# Minibinder variants against an Hpt domain-containing protein

The target is an Hpt domain-containing protein from Alphaproteobacteria.

Target sequence: MANYAKLDHDEPIRLDPDSLEALYLELGPAGAENVVCRAMEELALRLSDLPKLHRAGRWDKLSRIARSMIAIARQVGLTGFARVAGDVAKCAVTGDPIALSATLSRLERIGERSLTAVWDLQDPPI

Starting binder sequence: GEEEIAKEIIELFRQVEEKALKSAEAVRKALEEAEEKIKGLEGSAKGVFSYAVRLLATIPDSDDDDFIRSLVSLALDLAKGKLKRIENQ

Predicted complex (target, then binder):
Amino acid sequence: MANYAKLDHDEPIRLDPDSLEALYLELGPAGAENVVCRAMEELALRLSDLPKLHRAGRWDKLSRIARSMIAIARQVGLTGFARVAGDVAKCAVTGDPIALSATLSRLERIGERSLTAVWDLQDPPI
Amino acid sequence: GEEEIAKEIIELFRQVEEKALKSAEAVRKALEEAEEKIKGLEGSAKGVFSYAVRLLATIPDSDDDDFIRSLVSLALDLAKGKLKRIENQ
């Protein structure tokens, strides 16, 4: 039951305990776990799209996808993920290719850690 | 009962995508109406529908149709999932 506090990690991964607690209070454990799992699946899908959009030069769509990820991440309390996704969206709009590549790499790394950490929380030890 | 209230709120959520194309104020009014109907829900149903409204409340600040569609799709999935549980009680 103390599992969502364990997701708070260094600078790249931050989980807002108030947001996650509110989710569990409003939806119950089973409902909250279902919502979090669905949000993680949607975040994973969008993460896989971003490098393709970057290579294709579709920075307008990349920025829009990154903004949707902010909202989804915030709803499940992944505030570190949301912040890096915001940086990606901003860099895509300003048109700085070096900053965009760097922030996209950061997003991929925090995304992998965030999804892994949340999966481990949703699958309690046997 | 709660089943009918949930169906009414889901219909308001369906209209949000169309309203977002027209004005932020139209979206805000639809969400205010949803908030009033949510007062007729209790327990986990109230929680789920309130959460979905908070998700949709970010739409008035957006002009990105794909993002808006994504948020509406997510809110509808949450709401419909809860409706199915209410119907199976």

All structures and effects on binding described here are computed predictions, not measurements.

## Step 1: G47S and D65E

In the starting binder, G47 on helix 3 grazes the target's E26 and L27, while D65 on helix 4 has no steady target contact. With G47S and D65E, the design is predicted to bind far worse than the start.

The variant cannot be placed reliably on the target. Serine may crowd a spot where glycine fits, but its effect cannot be separated from that of D65E.

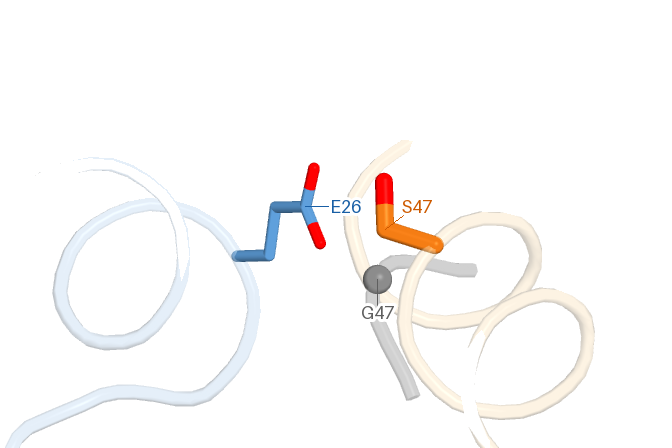
G47S beside target E26, with the old side chain in gray, the new one in orange and target residues in blue. Only one of the repeated predictions is pictured each time, with dashes for its possible hydrogen bonds; a bond that most other predictions lack is treated as absent in the text.

## Step 2: F67Y and L71F

Both edits fall on binder helix 4, where F67 rests against target S68 and A71, and L71 makes no lasting contact. The pair scores below the start, which remains the current lead.

No dependable binding arrangement emerges. Burying tyrosine's hydroxyl without a partner could be costly, as could fitting a larger ring at position 71.

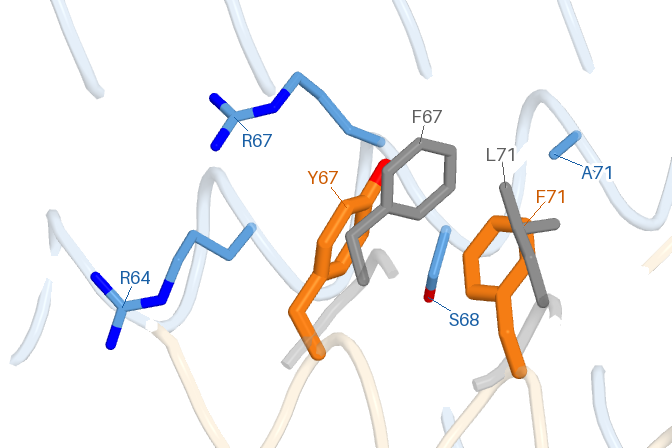
F67Y and L71F with target R64, R67, S68 and A71.

## Step 3: R54E and D77A

Binder R54, on helix 3, forms a salt bridge with target E26, and D77, on helix 4, forms another with target R38. Reversing the first charge and removing the second gives a poorer predicted binder than the current lead.

Its placement is uncertain, but neither new side chain can make the original salt bridge, so lost charge pairing is a likely cause.

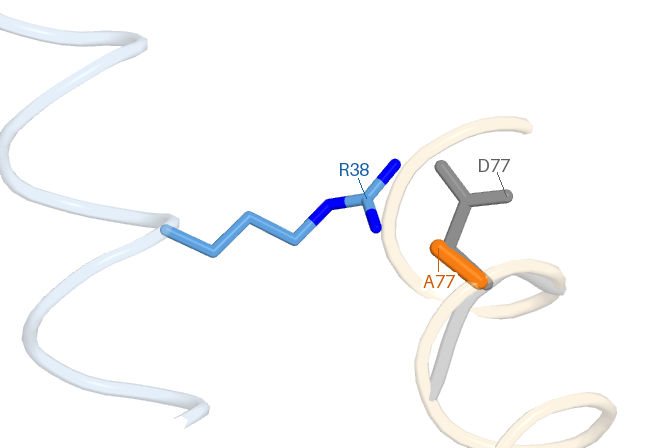
D77A near target R38, with the variant laid onto the earlier design's pose.

## Step 4: G47K and L55M

On binder helix 3, lysine replaces the glycine bordering target E26 and L27, and methionine replaces the leucine lying against target Q75. This variant is predicted to bind worse than the current lead.

The modelled complex is too uncertain to interpret. Lysine might have paired with E26, yet an opposite charge nearby does not guarantee a better fit.

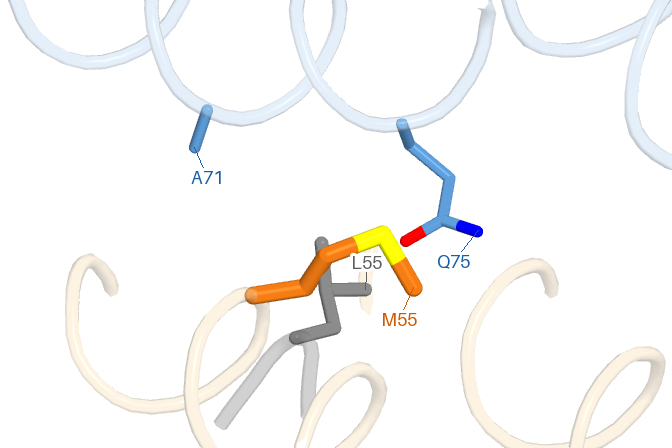
L55M with target A71 and Q75.

## Step 5: A24K and G47S

Serine again replaces binder G47 near target E26 and L27, now alongside A24K on helix 2, where the alanine has no steady target contact. The result scores below the current lead.

There is no trustworthy pose to inspect. All three variants that replace G47 lose ground, which suggests a preference for glycine, although each carries a second edit.

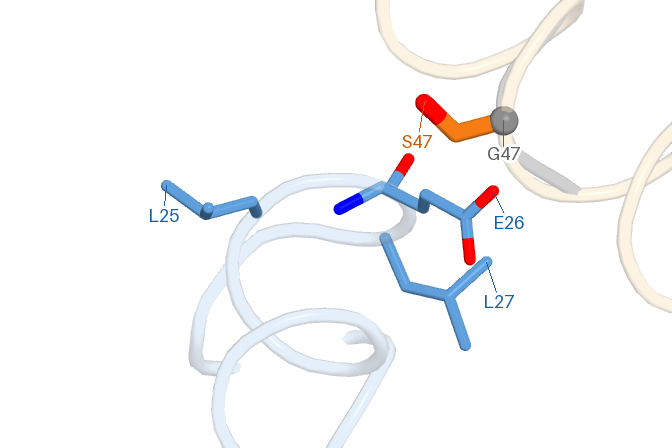
G47S near target L25, E26 and L27, with the variant overlaid on the earlier design's pose.

## Step 6: T58Q and R85E

Neither T58 on binder helix 3 nor R85 on helix 4 consistently touches the target. With glutamine and glutamate in their places, the design is predicted to bind far better. It becomes the current lead, and both edits carry forward.

Q58 brushes target A71 and Q75, while E85 stays out of contact. Elsewhere, binder D64 gains a salt bridge with target R46 and packing against S68, and binder L55 loses its packing against Q75. The edited residues' own contacts hardly explain so large a gain. The binder may settle differently, and its more negative charge may suit this arginine-rich surface, but neither edit can be credited alone.

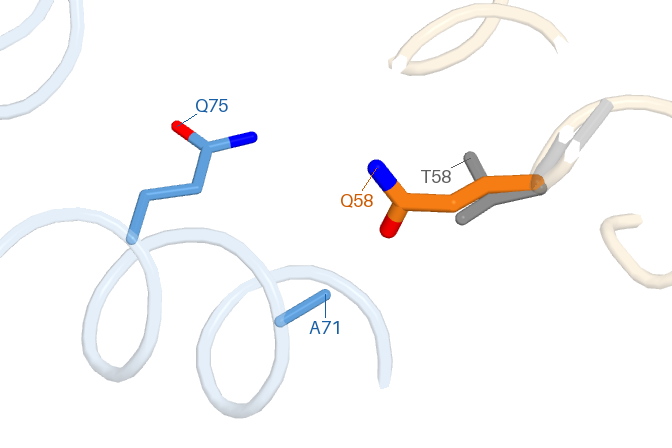
T58Q with target A71 and Q75, with the old binder laid onto the new pose.

## Step 7: F13Y and S70F

Binder F13, on helix 1, has no regular contact with the target, and S70, on helix 4, only just reaches target R38 and E42. F13Y with S70F scores above the current lead and replaces it, so both edits are kept.

F70 lies against target R38, A39 and E42. Binder Y51 gains a hydrogen bond to target Q75, while binder D64 loses its packing against S68. The new ring plausibly covers the alanine and the nonpolar stems of the two charged residues. Since Y13 makes no steady contact, S70F is the likelier contributor, though it is not tested alone.

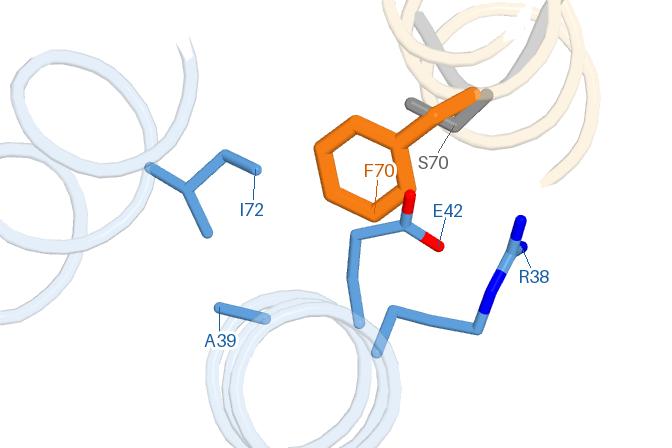
S70F with target R38, A39, E42 and I72.

## Step 8: Y51T and L78H

Y51 on binder helix 3 contacts target L23, E26, L27 and V35, besides bonding to Q75. L78 on helix 4 meets target G31, N34 and V35. Changing them to threonine and histidine yields a far poorer predicted binder than the current lead.

The variant finds no convincing position. Shrinking one side chain and making the other more polar probably weakens coverage of the hydrophobic patch around V35.

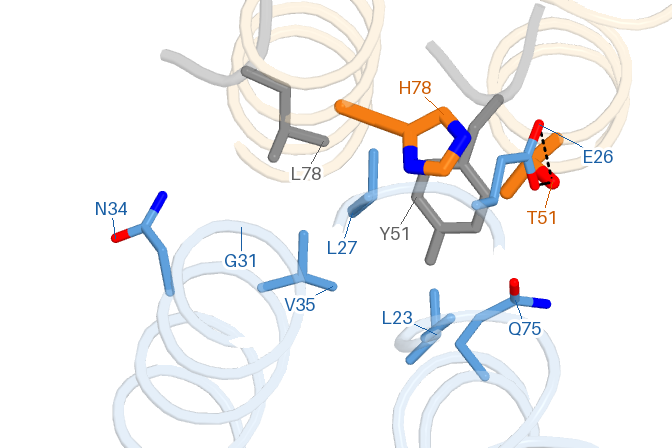
Y51T and L78H with target L23, E26, L27, G31, N34, V35 and Q75.

## Step 9: R54K and F70R

R54K shortens the binder's salt-bridge partner for target E26, and F70R replaces the ring covering target R38, A39 and E42. Together they score far below the current lead.

The binding arrangement is unresolved. Lysine preserves its position's charge, so suspicion falls more on R70, which would bring a positive charge close to R38.

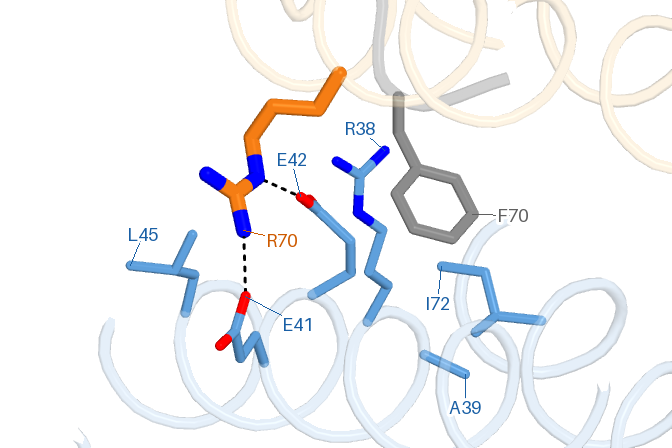
F70R with target residues including R38, A39, E42 and I72.

## Step 10: D63E and S73K

D63, in a binder loop, forms salt bridges with target R64 and R67, while S73 on helix 4 hydrogen-bonds to target R38. After D63E and S73K, predicted binding is about the same, and the current lead stays.

E63 only skims R64, K73 puts a like charge near R38, and binder D64 loses its packing against R64. These changes look unfavorable and do not explain the level result; perhaps the original contacts contribute little.

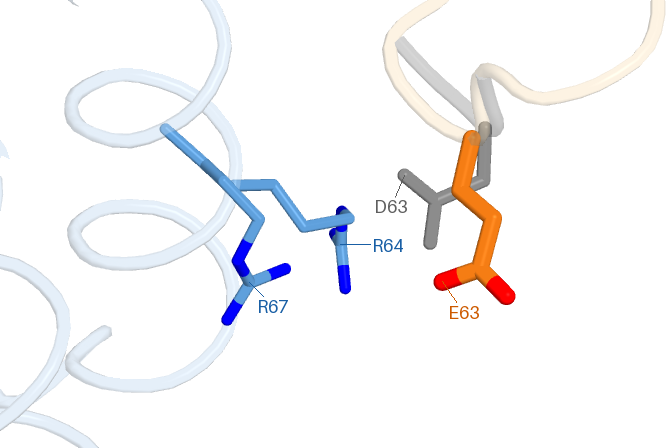
D63E with target R64 and R67.

## Step 11: Y51F and D64L

Y51F removes the binder hydroxyl that can bond to target Q75. D64L replaces a loop aspartate that pairs with target R46, leans on R64 and hydrogen-bonds to S68. The design is predicted to bind far worse than the current lead.

No reliable complex is obtained. Both edits strip away polar groups with partners on the target, and either loss could matter.

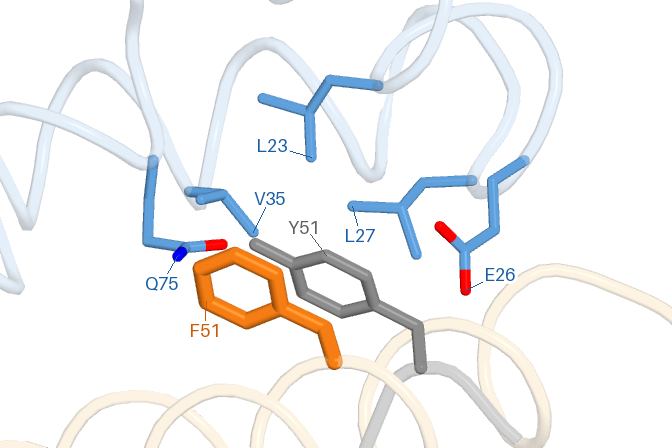
Y51F with target L23, E26, L27, V35 and Q75.

## Step 12: S44A and D77Y

Binder S44, on helix 3, lightly touches target E26, and D77 holds its salt bridge with target R38. With alanine and tyrosine there, the variant falls far below the current lead.

A44 makes no steady contact, and Y77 rests on target N34 instead of pairing with R38. The binder loop also loses its salt bridges to target R64 and R46. New contacts, including a hydrogen bond from binder Q58 to target Q75, apparently cannot make up for the missing charge pairs.

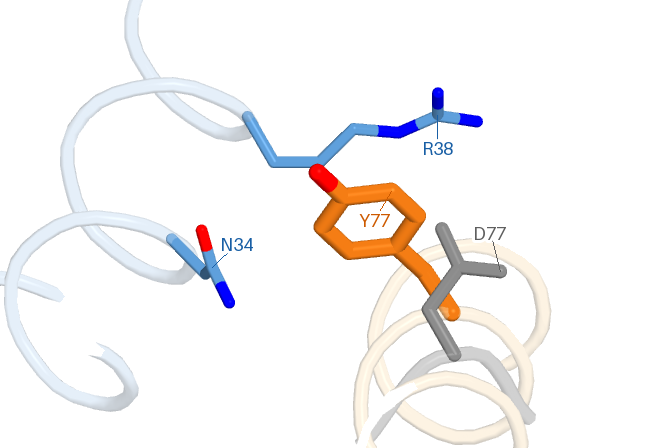
D77Y with target N34 and R38.

## Step 13: F67W and F70M

These edits change two rings on binder helix 4: F67, against target S68, A71 and I72, and F70, against R38, A39 and E42. A far poorer predicted binder than the current lead results.

W67 keeps the same neighbors, but M70 retains only E42, and the binder loop loosens its hold on target R64. Methionine may cover this surface less well than a flat ring, or tryptophan's bulk may displace the loop.

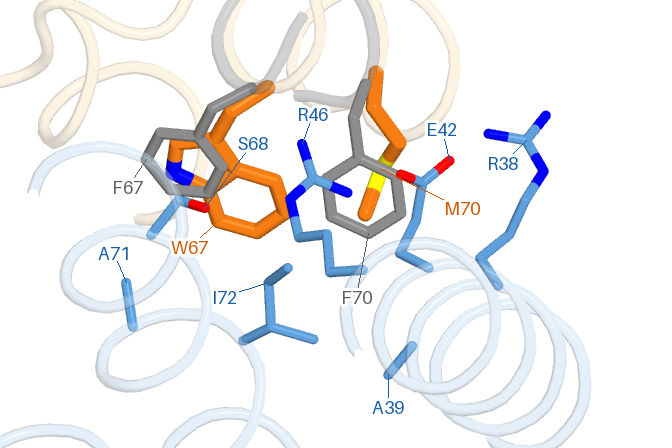
F67W and F70M with target R38, A39, E42, R46, S68, A71 and I72.

## Step 14: V48L and S73R

V48 on binder helix 3 sits against target L27, and S73 bonds to target R38. The variant with leucine and arginine scores roughly level with the current lead, and neither edit is kept.

L48 still meets L27, while R73 makes only glancing contact with R38. Position 48 seems to accept a somewhat larger aliphatic residue, and the serine's hydrogen bond again looks dispensable.

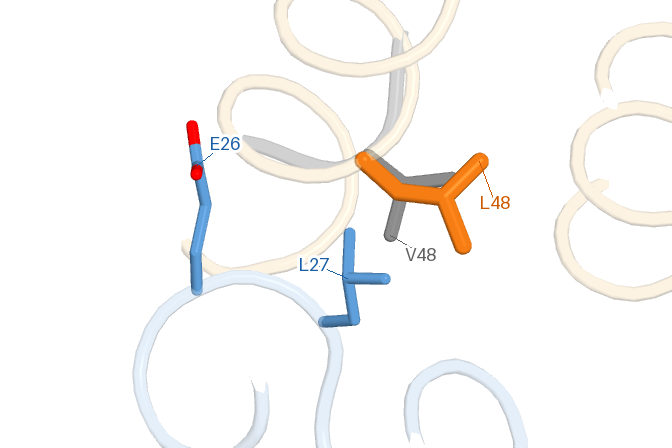
V48L with target E26 and L27.

## Step 15: V48M and F70R

Methionine now replaces binder V48 beside target L27, and arginine replaces F70 over target R38, A39 and E42. Predicted binding is far worse than for the current lead.

The variant cannot be positioned with confidence. F70R has now accompanied a large drop with two different partner edits, which points toward the arginine without clearing V48M.

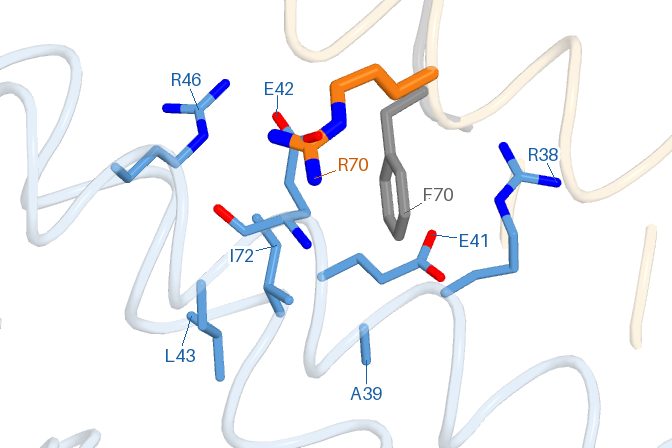
F70R near target R38, A39, E42 and R46, with the variant overlaid on the earlier design's pose.

## Step 16: F70N and L74I

F70N puts a small polar side chain where the binder's ring covers target R38, A39 and E42. One turn along helix 4, L74I reshapes a leucine touching target V35 and R38. This combination scores far below the current lead.

N70 touches and hydrogen-bonds to E42 alone, and I74 keeps only R38. Binder Y51 loses its contacts with target V35 and Q75, though binder L78 gains one with L27. An added hydrogen bond is probably a poor trade for broad nonpolar packing.

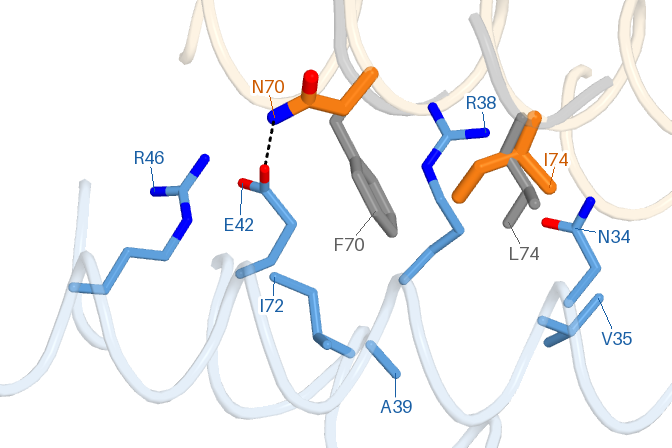
F70N and L74I with target residues including V35, R38, A39 and E42.

## Step 17: Y51R and L74D

Charged residues replace binder Y51 and L74, which both touch target V35 within their wider sets of contacts. The design is predicted to bind far worse than the current lead.

Two salt bridges appear, from R51 to target E26 and from D74 to target R38, and R51 still reaches L23 and L27. However, both positions lose V35, the bond from position 51 to Q75 disappears, and loop contacts with target R64 thin out. The new charge pairs seemingly cannot replace the lost packing.

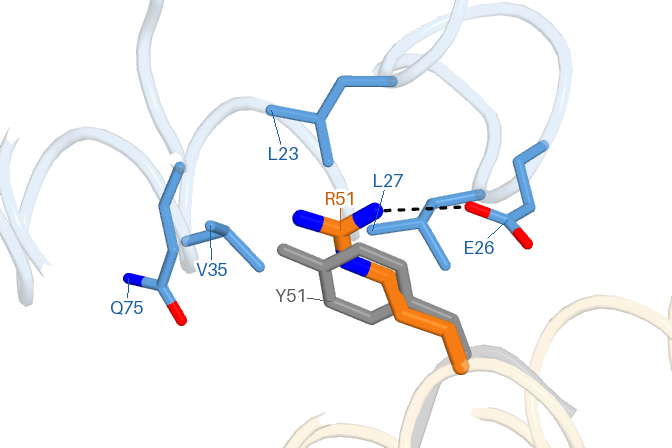
Y51R with target L23, E26, L27, V35 and Q75.

## Step 18: S44H and Y51G

S44H enlarges a binder residue at the fringe of target E26, while Y51G removes the side chain spanning target L23, E26, L27, V35 and Q75. The variant is a far poorer predicted binder than the current lead.

H44 has no steady contact, and G51 merely grazes E26 and L27. Binder Q58 gains a hydrogen bond to Q75, but the loop's salt bridges to target R64 and R46 are lost. Removal of the tyrosine is the likeliest cause.

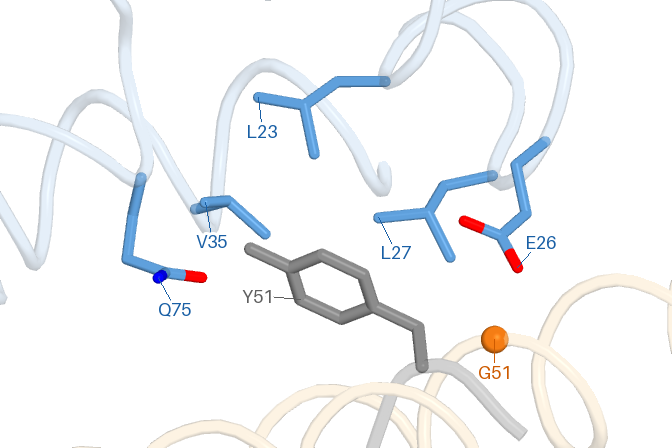
Y51G with target L23, E26, L27, V35 and Q75.

## The final design

The best design is the lead from step 7, carrying F13Y, T58Q, S70F and R85E. It is predicted to bind far better than the start, with a confidently modelled interface.

Final binder sequence: GEEEIAKEIIELYRQVEEKALKSAEAVRKALEEAEEKIKGLEGSAKGVFSYAVRLLAQIPDSDDDDFIRFLVSLALDLAKGKLKEIENQ

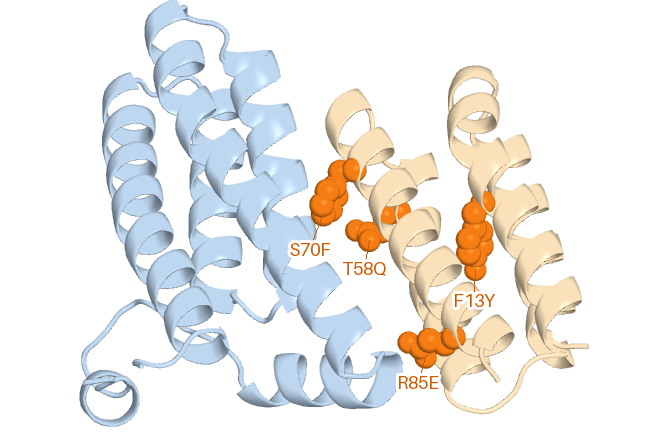
The whole final complex, with the target in pale blue, the binder in pale orange and side chains that differ from the start as orange spheres.

## What this target wants from a binder

The predictions favor aromatic and aliphatic side chains laid across the target's helices. On the binder, that means tyrosine at 51 for target L23, L27, V35 and Q75, phenylalanine at 67 for S68, A71 and I72, and phenylalanine at 70 for R38, A39 and E42. Leucines at 74 and 78 complete the packing around target V35, and either valine or leucine at 48 suits L27.

Around this core, the favored design matches charges: binder R54 with target E26, D64 with R46, and D77 with R38. Q58 and E85 are favored as a pair, while binder positions 63 and 73 appear more tolerant.

The predictions argue against replacing binder G47, exchanging the rings at 51, 67 and 70, putting charges into the nonpolar core, or removing the acids at 64 and 77. Because every edit comes paired with another, these single-position preferences are inferences, best supported at positions 51 and 70.